Side-chain swaps in a nanobody against a Bacteroidota rhodanese domain-containing protein

An isoleucine stood out in the site on this target, a rhodanese domain-containing protein from Bacteroidota, as a hydrophobic side chain amid a run of polar and acidic residues. Nearby lay loops rich in glycine and proline. All structures and effects on binding described here were computed, not measured, and may be mistaken.

Target sequence: MENLKSKVHFSKEVIAQISSETLNDIIAQGSFTLIDVRSPQGIENQGGIPGAVNIPLEQVKKEIEEREYHPESILNSDGPFLFCCTGGVMSYMAAIHAQENGMKNVHNLEGGHAAWKKLNNQN

Starting nanobody: QLQLVESGGGLVQAGGSMRLSCAASRNTDIIDTGWHRQAPGKQRELVAKIVRRYPIYADSVKGRFTISRDNTKNTVYLQMNSLKVEDTAVYYCAAFGASRDEFYWGQGTQVTVSS

Structure prediction before any mutation:
């Protein structure tokens, strides 16, 4: 009886996961529009991702849902998009929300900033 | 078909400045426009791009290069200041096309920074 729940699970299964191991190449190539959904304080405390635009999760949802009122939002561009957060869970929710609202070419950074930072610190 | 034409490259001494231009031949619905570069033996890398009105820069050029757009001329510019020998490369204009799945590339313009 929950058709909406069924649709949500189906969409969730198609979000492409991008390994944190490839992020340095992605940054260098500029092949994705990187969206960091952490709070500004979280980024200040944990460190940023080069080239990422910070749009906190609730603002991402608002700009997607109110797209006609945000014509200059980076989320109205063509992508491809890579959503990021600390661990990859909140950014996965952002990616699902984006896809369910008609955005194409959405991706999630698996393991988030934390996994990527750990790899970089293992020089 | 969308064509991108770069201009403004050449030889410049280290510490100098140069401005590159990228004009689109038609179709002004260019949302994502930017510059990539490729040095000999290296992969093509992002230099700068504009997505909507958000300029995005590679860390290696931040503070030295400025990307801008003149929508009335359908042209994107890259102002390059404080040039270093490491900036020597072929610079390519790129745009995300109307189909939304592919980049369109210009022919490239050589920038050579001598010490």
């Amino acid at each position: 009886m929950e058709n909406l729940k069924s649709k949500v699970h189906f969409s969730k299964e198609v979000i492409a996961q991008i390994s944190s191991e490839t992020l340095n190449d992605i940054i260098a190539q500029g092949s994705f529009t990187l969206i960091d959904v952490r709070s500004p304080q979280g980024i200040e405390n944990q460190g940023g991702i080069p080239g990422a635009v910070n749009i906190p999760l609730e603002q991402v949802k608002k700009e997607i849902e109110e797209r006609e009122y945000h014509p200059e939002s980076i989320l109205n561009s063509d992508g491809p998009f890579l959503f990021c957060c600390t661990g990859g869970v909140m950014s996965y929710m952002a990616a699902i929300h984006a896809q369910e609202n008609g955005m194409k070419n959405v991706h999630n950074l698996e393991g988030g900033h934390a996994a990527w930072k750990k790899l970089n610190n293992q020089n | 078909q969308l064509q991108l034409v770069e201009s403004g490259g050449g030889l410049v001494q280290a510490g100098g400045s140069m401005r590159l231009s990228c004009a689109a031949s038609r179709n002004t619905d260019i949302i994502d426009t930017g510059w990539h570069r490729q040095a000999p033996g290296k992969q093509r890398e992002l230099v700068a791009k504009i997505v909507r009105r958000y300029p995005i820069y590679a860390d290696s050029v931040k503070g030295r290069f400025t990307i801008s757009r003149d929508n009335t001329k359908n042209t994107v510019y890259l102002q390059m200041n404080s040039l270093k020998v490491e900036d020597t490369a072929v610079y390519y204009c790129a745009a995300f096309g109307a189909s939304r799945d592919e980049f369109y590339w210009g022919q490239g313009t050589q920038v050579t920074v001598s010490s």

Residues were numbered sequentially along each chain, not by an antibody scheme. At the start, the nanobody's second binding loop (CDR2) covered that isoleucine, target Ile74, while CDR1 and CDR3 reached target Ser77 and Asp78. Binder His36, Leu46 and Lys49 hydrogen-bonded to the target backbone between Ala28 and Phe32. Each mutant carried one swap in the nanobody and was compared with the baseline, the best design up to that point.

1. Swapping arginine 52 to asparagine in CDR2 made the nanobody less likely to bind, by the model. Arg52 had lain against target Glu72, Ile74, Asn76 and Ser77 and hydrogen-bonded to the Asn76 backbone. The mutant could not be placed reliably, but asparagine plausibly lacked the reach to span this stretch.

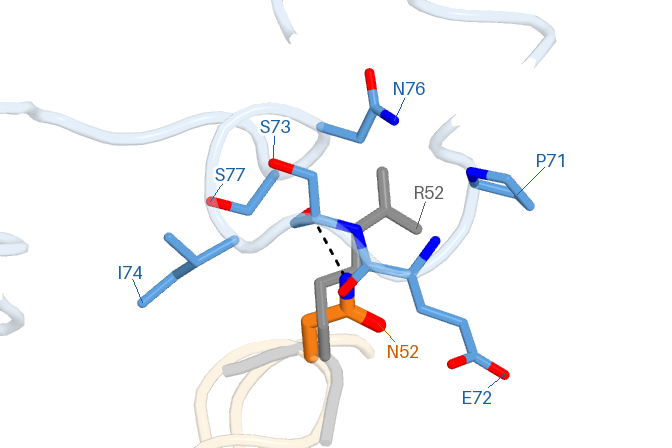
Arginine 52 to asparagine, with the old side chain in gray, the new one in orange and target residues, including Glu72, Ile74 and Asn76, in blue. Here and below, any dashes link polar atoms that lie close in one sampled model; a bond that most other predictions lack is treated as absent in the text.

2. Arginine 52 to glutamine was expected to give a weaker binder. No dependable structure showed what became of the bond to target Asn76. Glutamine is longer than asparagine and can donate hydrogen bonds, but it apparently could not stand in for arginine's charged guanidinium group.

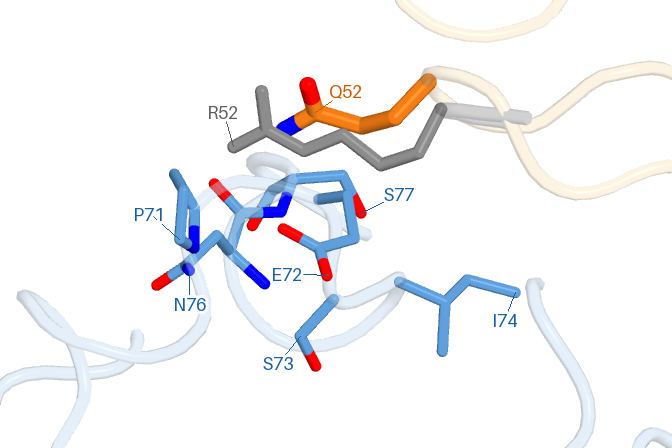
Arginine 52 to glutamine, beside target Glu72, Ile74, Asn76 and Ser77.

3. With arginine 53 to glutamine, in CDR2, the modelled likelihood of binding stayed about the same, and the baseline was kept. Both side chains rested against target Glu72, suggesting that this contact did not need a positive charge.

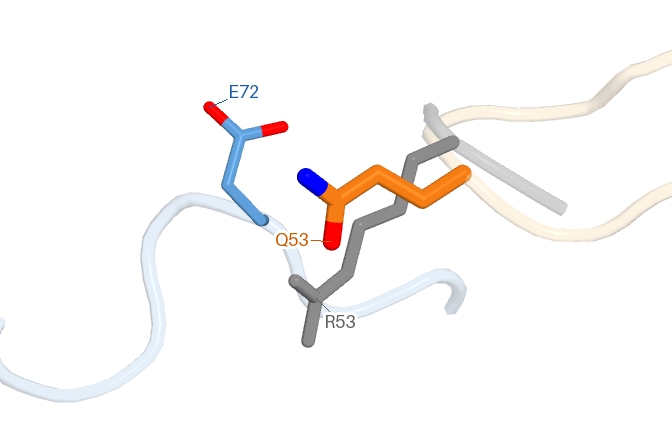
Arginine 53 to glutamine, with target Glu72.

4. Isoleucine 31 to threonine, in CDR1, was expected to make a stronger binder. Ile31 had leaned on target Ser77, whereas Thr31 hydrogen-bonded to target Asp78. A small hydroxyl-bearing side chain probably suited this polar loop better than a hydrocarbon one. The mutant became the baseline.

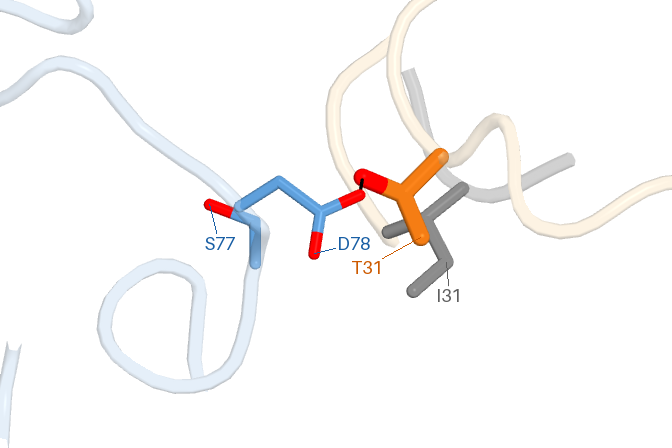
Isoleucine 31 to threonine, with target Ser77 and Asp78.

5. Changing arginine 52 to serine left the nanobody far less likely to bind, by the model. In the new baseline, Arg52 touched target Asn76 and Ser77 and kept its bond to the Asn76 backbone. The mutant's placement was uncertain, though serine's hydroxyl presumably sat too close to the main chain to replace that bond.

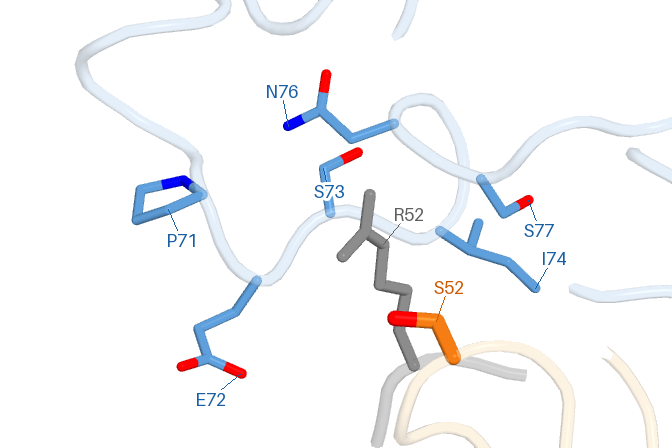
Arginine 52 to serine, near target Ile74, Asn76 and Ser77.

6. The arginine 52 to leucine mutant was expected to be a weaker binder. It yielded no trustworthy complex. Leucine offers hydrophobic bulk, but its side chain cannot donate the hydrogen bond that arginine gave to target Asn76, which may account for the loss.

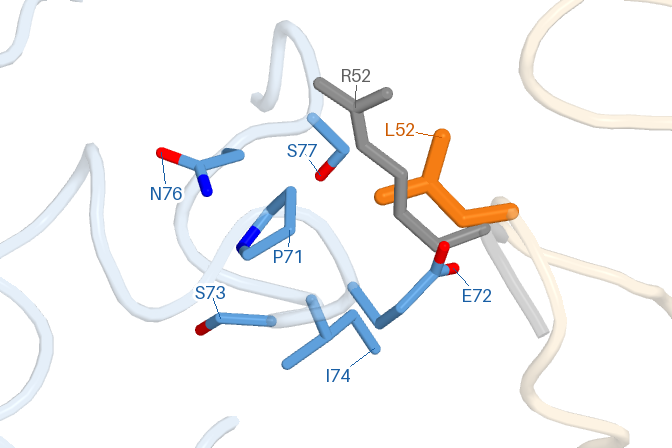
Arginine 52 to leucine, facing target Ile74, Asn76 and Ser77.

7. Tyrosine 54 to isoleucine, in CDR2, made binding less likely in the model. The tyrosine ring had covered target Val53 and Ile74, and the mutant's contacts could not be established. Since isoleucine is also hydrophobic, the patch seemed to favor a particular shape as well as a nonpolar surface.

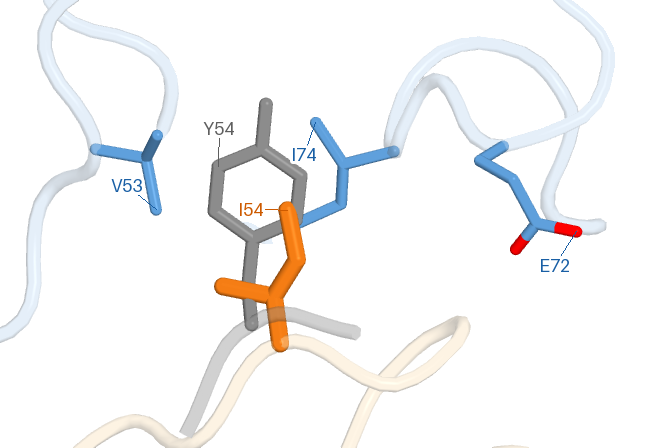
Tyrosine 54 to isoleucine, with target Val53, Glu72 and Ile74.

8. Arginine 53 to histidine gave a binder of about the same expected strength and was not carried forward. In this baseline Arg53 formed a salt bridge with target Glu72; His53 stayed against that glutamate and hydrogen-bonded to it. As with glutamine, another polar side chain appeared sufficient.

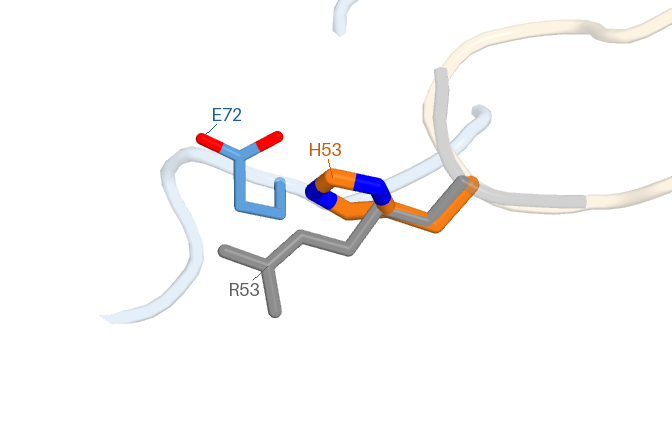
Arginine 53 to histidine, next to target Glu72.

9. After the swap of isoleucine 56 to histidine in CDR2, a much weaker binder was expected. Ile56 had sat against target Gly51 and Val53. The model settled on no clear arrangement for the mutant, but a polar ring would plausibly fit poorly on this small nonpolar surface.

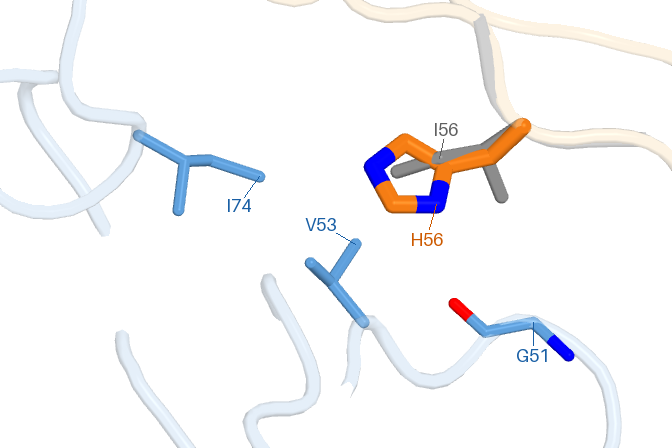
Isoleucine 56 to histidine, with the mutant laid onto the earlier design's pose near target Gly51, Val53 and Ile74.

10. Tyrosine 54 to tryptophan produced a mutant less likely to bind, by the model. Trp54 met target Val53 and Ile74 just as tyrosine had, so the contacts did not explain the decline. Together with the isoleucine result, it suggested that tyrosine's size and shape, or perhaps its hydroxyl, mattered.

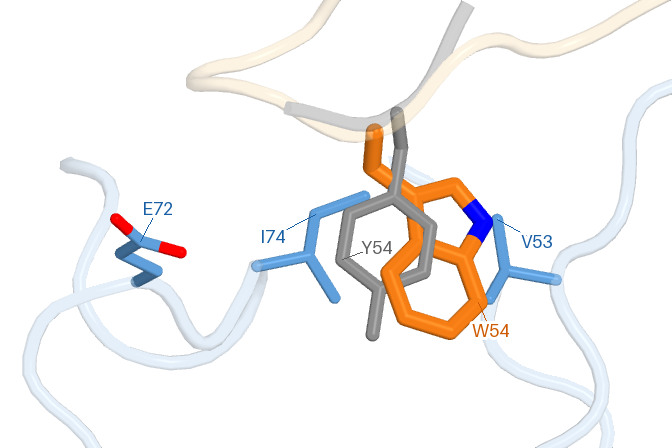
Tyrosine 54 to tryptophan, beside target Val53, Glu72 and Ile74.

11. Arginine 100 to histidine, in CDR3, left predicted binding essentially unchanged, and the baseline stood. Arg100 had touched target Asp78 and Asn105 and hydrogen-bonded to the Asp78 backbone. His100 made no lasting contact, although binder Ala98 now met Asp78 and might have compensated.

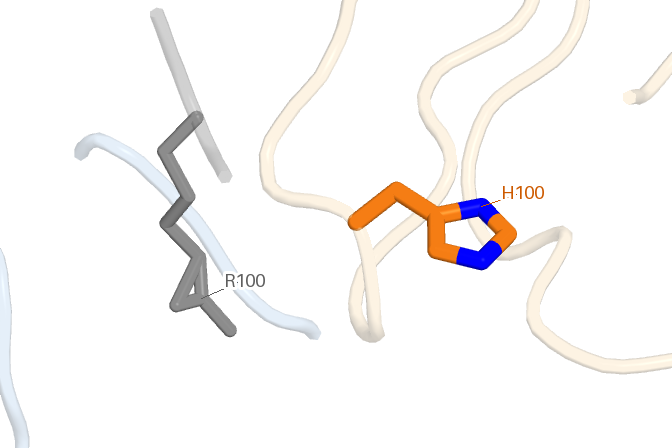
Arginine 100 to histidine, with the old binder laid onto the new pose and no target residue close enough to draw.

12. The arginine 100 to methionine mutant was about as likely to bind as the baseline, by the model, and was set aside. Met100 lost the contacts with target Asp78 and Asn105, and this time none appeared elsewhere. Arg100 therefore seemed to contribute little despite its hydrogen bond.

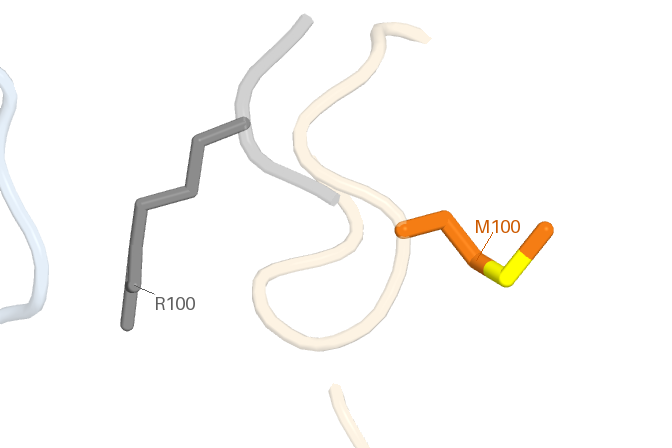
Arginine 100 to methionine, with the old binder laid onto the new pose and no target residue within drawing range.

13. Arginine 52 to glycine was expected to yield a far weaker binder. It removed the whole side chain that had engaged target Asn76 and Ser77, and no reliable complex emerged. Glycine may also have loosened the loop, but the similarly large loss with serine pointed to side-chain length as a shared cause.

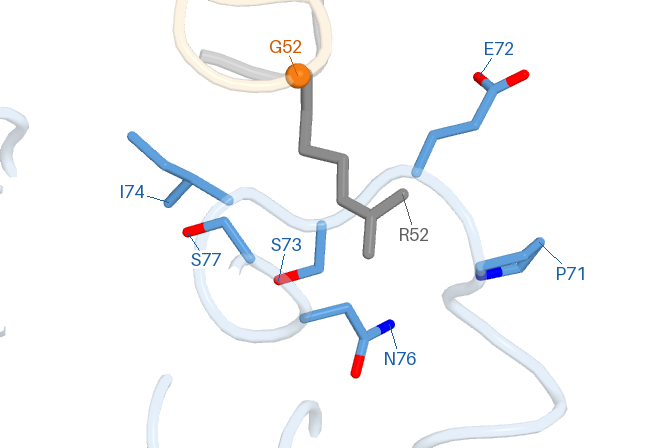
Arginine 52 to glycine, opposite target Ile74, Asn76 and Ser77.

14. Aspartate 32 to tryptophan, in CDR1, made the nanobody far more likely to bind, by the model. Asp32 had only grazed target Ser77 and Gly79, whereas Trp32 lay against target Gly30 and Ser31. Binder Arg52 also gained hydrogen bonds to the backbone of target Pro71 and Ser73, and binder Phe96 reached target Ser31. The broad indole ring probably suited the backbone left accessible by glycine and helped seat the neighboring loops. This mutant, carrying Thr31 and Trp32, became the baseline.

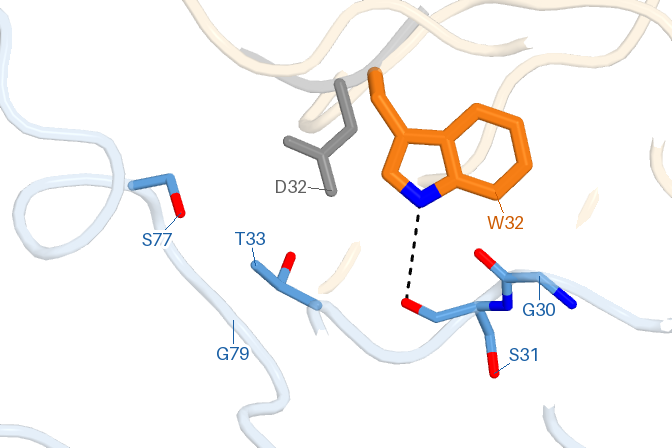
Aspartate 32 to tryptophan, with target Gly30, Ser31, Thr33, Ser77 and Gly79.

15. With phenylalanine 103 to threonine, in CDR3, the nanobody was expected to be a much weaker binder. Phe103 had rested on target Gln29 and Ser31, beside the surface covered by binder Trp32. The mutant's position was unresolved, but threonine was probably too small to cover the same area.

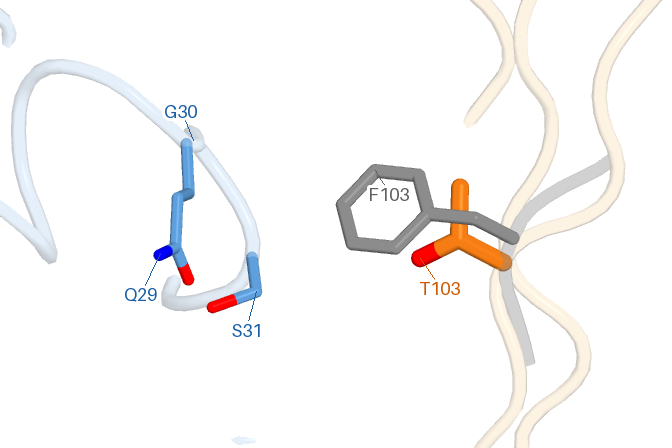
Phenylalanine 103 to threonine, with target Gln29, Gly30 and Ser31.

16. Phenylalanine 103 to asparagine made binding far less likely in the model. No credible structure was obtained. Although target Gln29 and Ser31 are polar, neither small polar replacement served, implying that the ring's broad contact counted for more than possible hydrogen bonds.

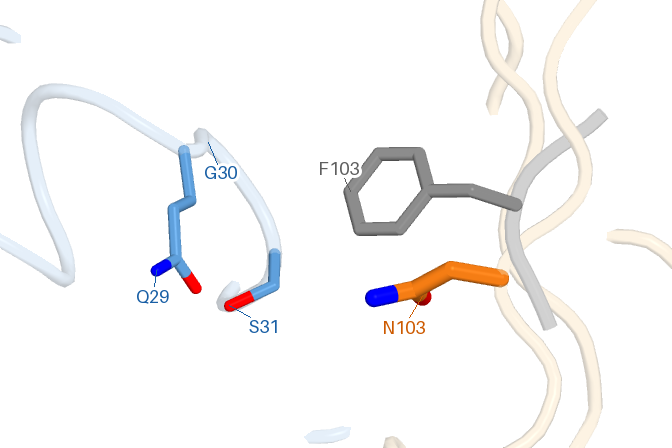
Phenylalanine 103 to asparagine, near target Gln29, Gly30 and Ser31.

17. Swapping phenylalanine 96 to threonine in CDR3 gave what was expected to be a far weaker binder. Phe96 had bridged target Ser31 and Pro80, which lie on separate loops. Aromatic rings often stack well on proline, and threonine presumably could not span the gap, although the mutant's contacts remained uncertain.

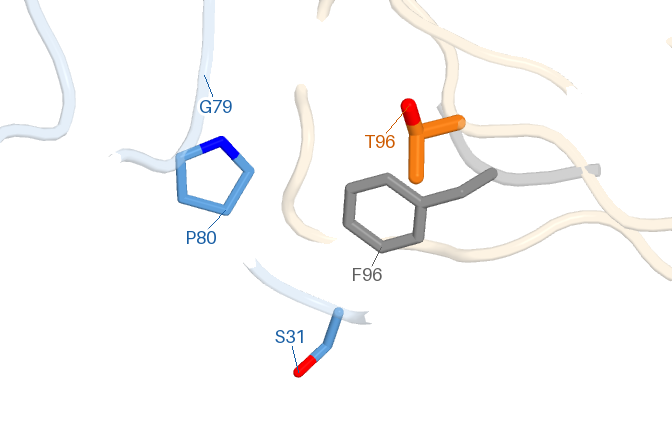
Phenylalanine 96 to threonine, with target Ser31, Gly79 and Pro80.

18. The tryptophan 32 to leucine mutant was much less likely to bind, by the model. Leu32 kept no consistent hold on target Gly30, Ser31 or anything nearby. Binder Arg52 lost its bonds to target Pro71 and Ser73, and binder Ile56 lost target Val53. Hydrogen bonds gained from binder Thr31 to target Asp78, and from the backbone of binder Arg44 to target Gln29, did not make up the difference. Tryptophan's advantage thus seemed to come from its large flat ring more than from removal of the aspartate's charge.

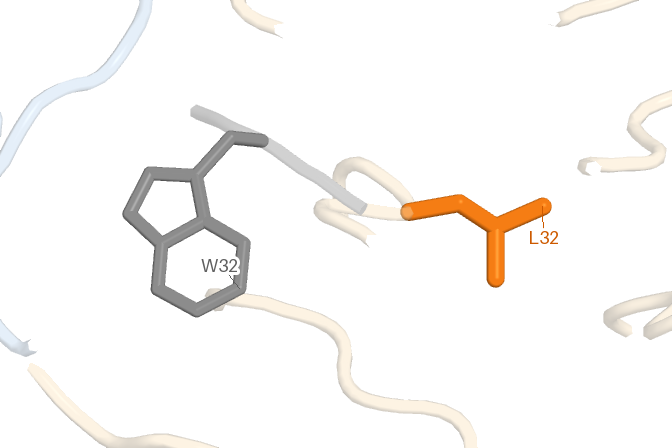
Tryptophan 32 to leucine, with the old binder laid onto the new pose and no target residue near enough to show.

19. Isoleucine 56 to histidine, now made in the Trp32 baseline, was expected to give a far weaker binder. Ile56 had still lain against target Gly51 and Val53, and the mutant again could not be placed with confidence. The gains around Trp32 apparently did not make this nonpolar contact replaceable by histidine.

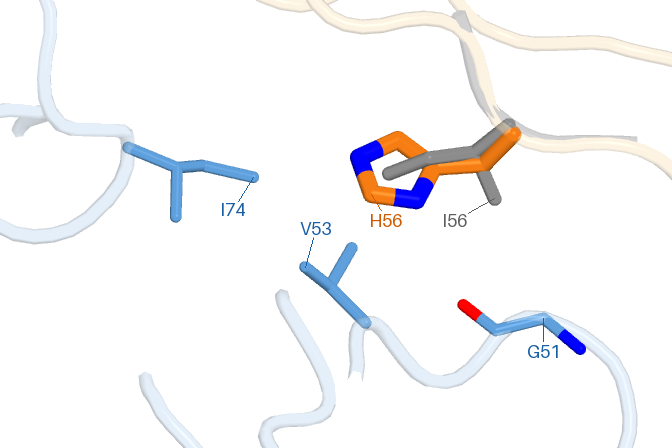
Isoleucine 56 to histidine, with the mutant laid onto the earlier design's pose beside target Gly51, Val53 and Ile74.

The best design overall was mutant 14, which combined isoleucine 31 to threonine with aspartate 32 to tryptophan. It was expected to be a far stronger binder than the starting nanobody, and its interface was predicted with confidence.

Final nanobody: QLQLVESGGGLVQAGGSMRLSCAASRNTDITWTGWHRQAPGKQRELVAKIVRRYPIYADSVKGRFTISRDNTKNTVYLQMNSLKVEDTAVYYCAAFGASRDEFYWGQGTQVTVSS

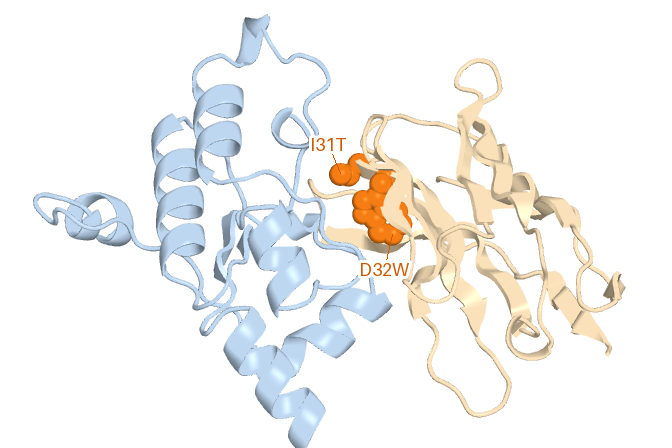
The final complex, with the target in pale blue, the binder in pale orange and the side chains that differ from the start as orange spheres.

Taken together, the predictions favored aromatic cover over target Gln29 to Ser31, supplied by binder Trp32, Phe103 and Phe96, the last also reaching target Pro80. In CDR2 they favored Arg52 as a long hydrogen-bond donor to the backbone of target Pro71, Ser73 and Asn76, Tyr54 over target Val53 and Ile74, and nonpolar Ile56 against target Gly51 and Val53. Binder His36, Leu46 and Lys49 kept their bonds to the target backbone but were never varied. Threonine was preferred to isoleucine at binder position 31, although its bond to target Asp78 was absent from the final interface, and positions 53 and 100 tolerated the swaps tried. The changes to avoid in the binder, by the model, were shorter, uncharged side chains at 52, small polar ones at 96 and 103, leucine or aspartate at 32, isoleucine or tryptophan at 54, and histidine at 56.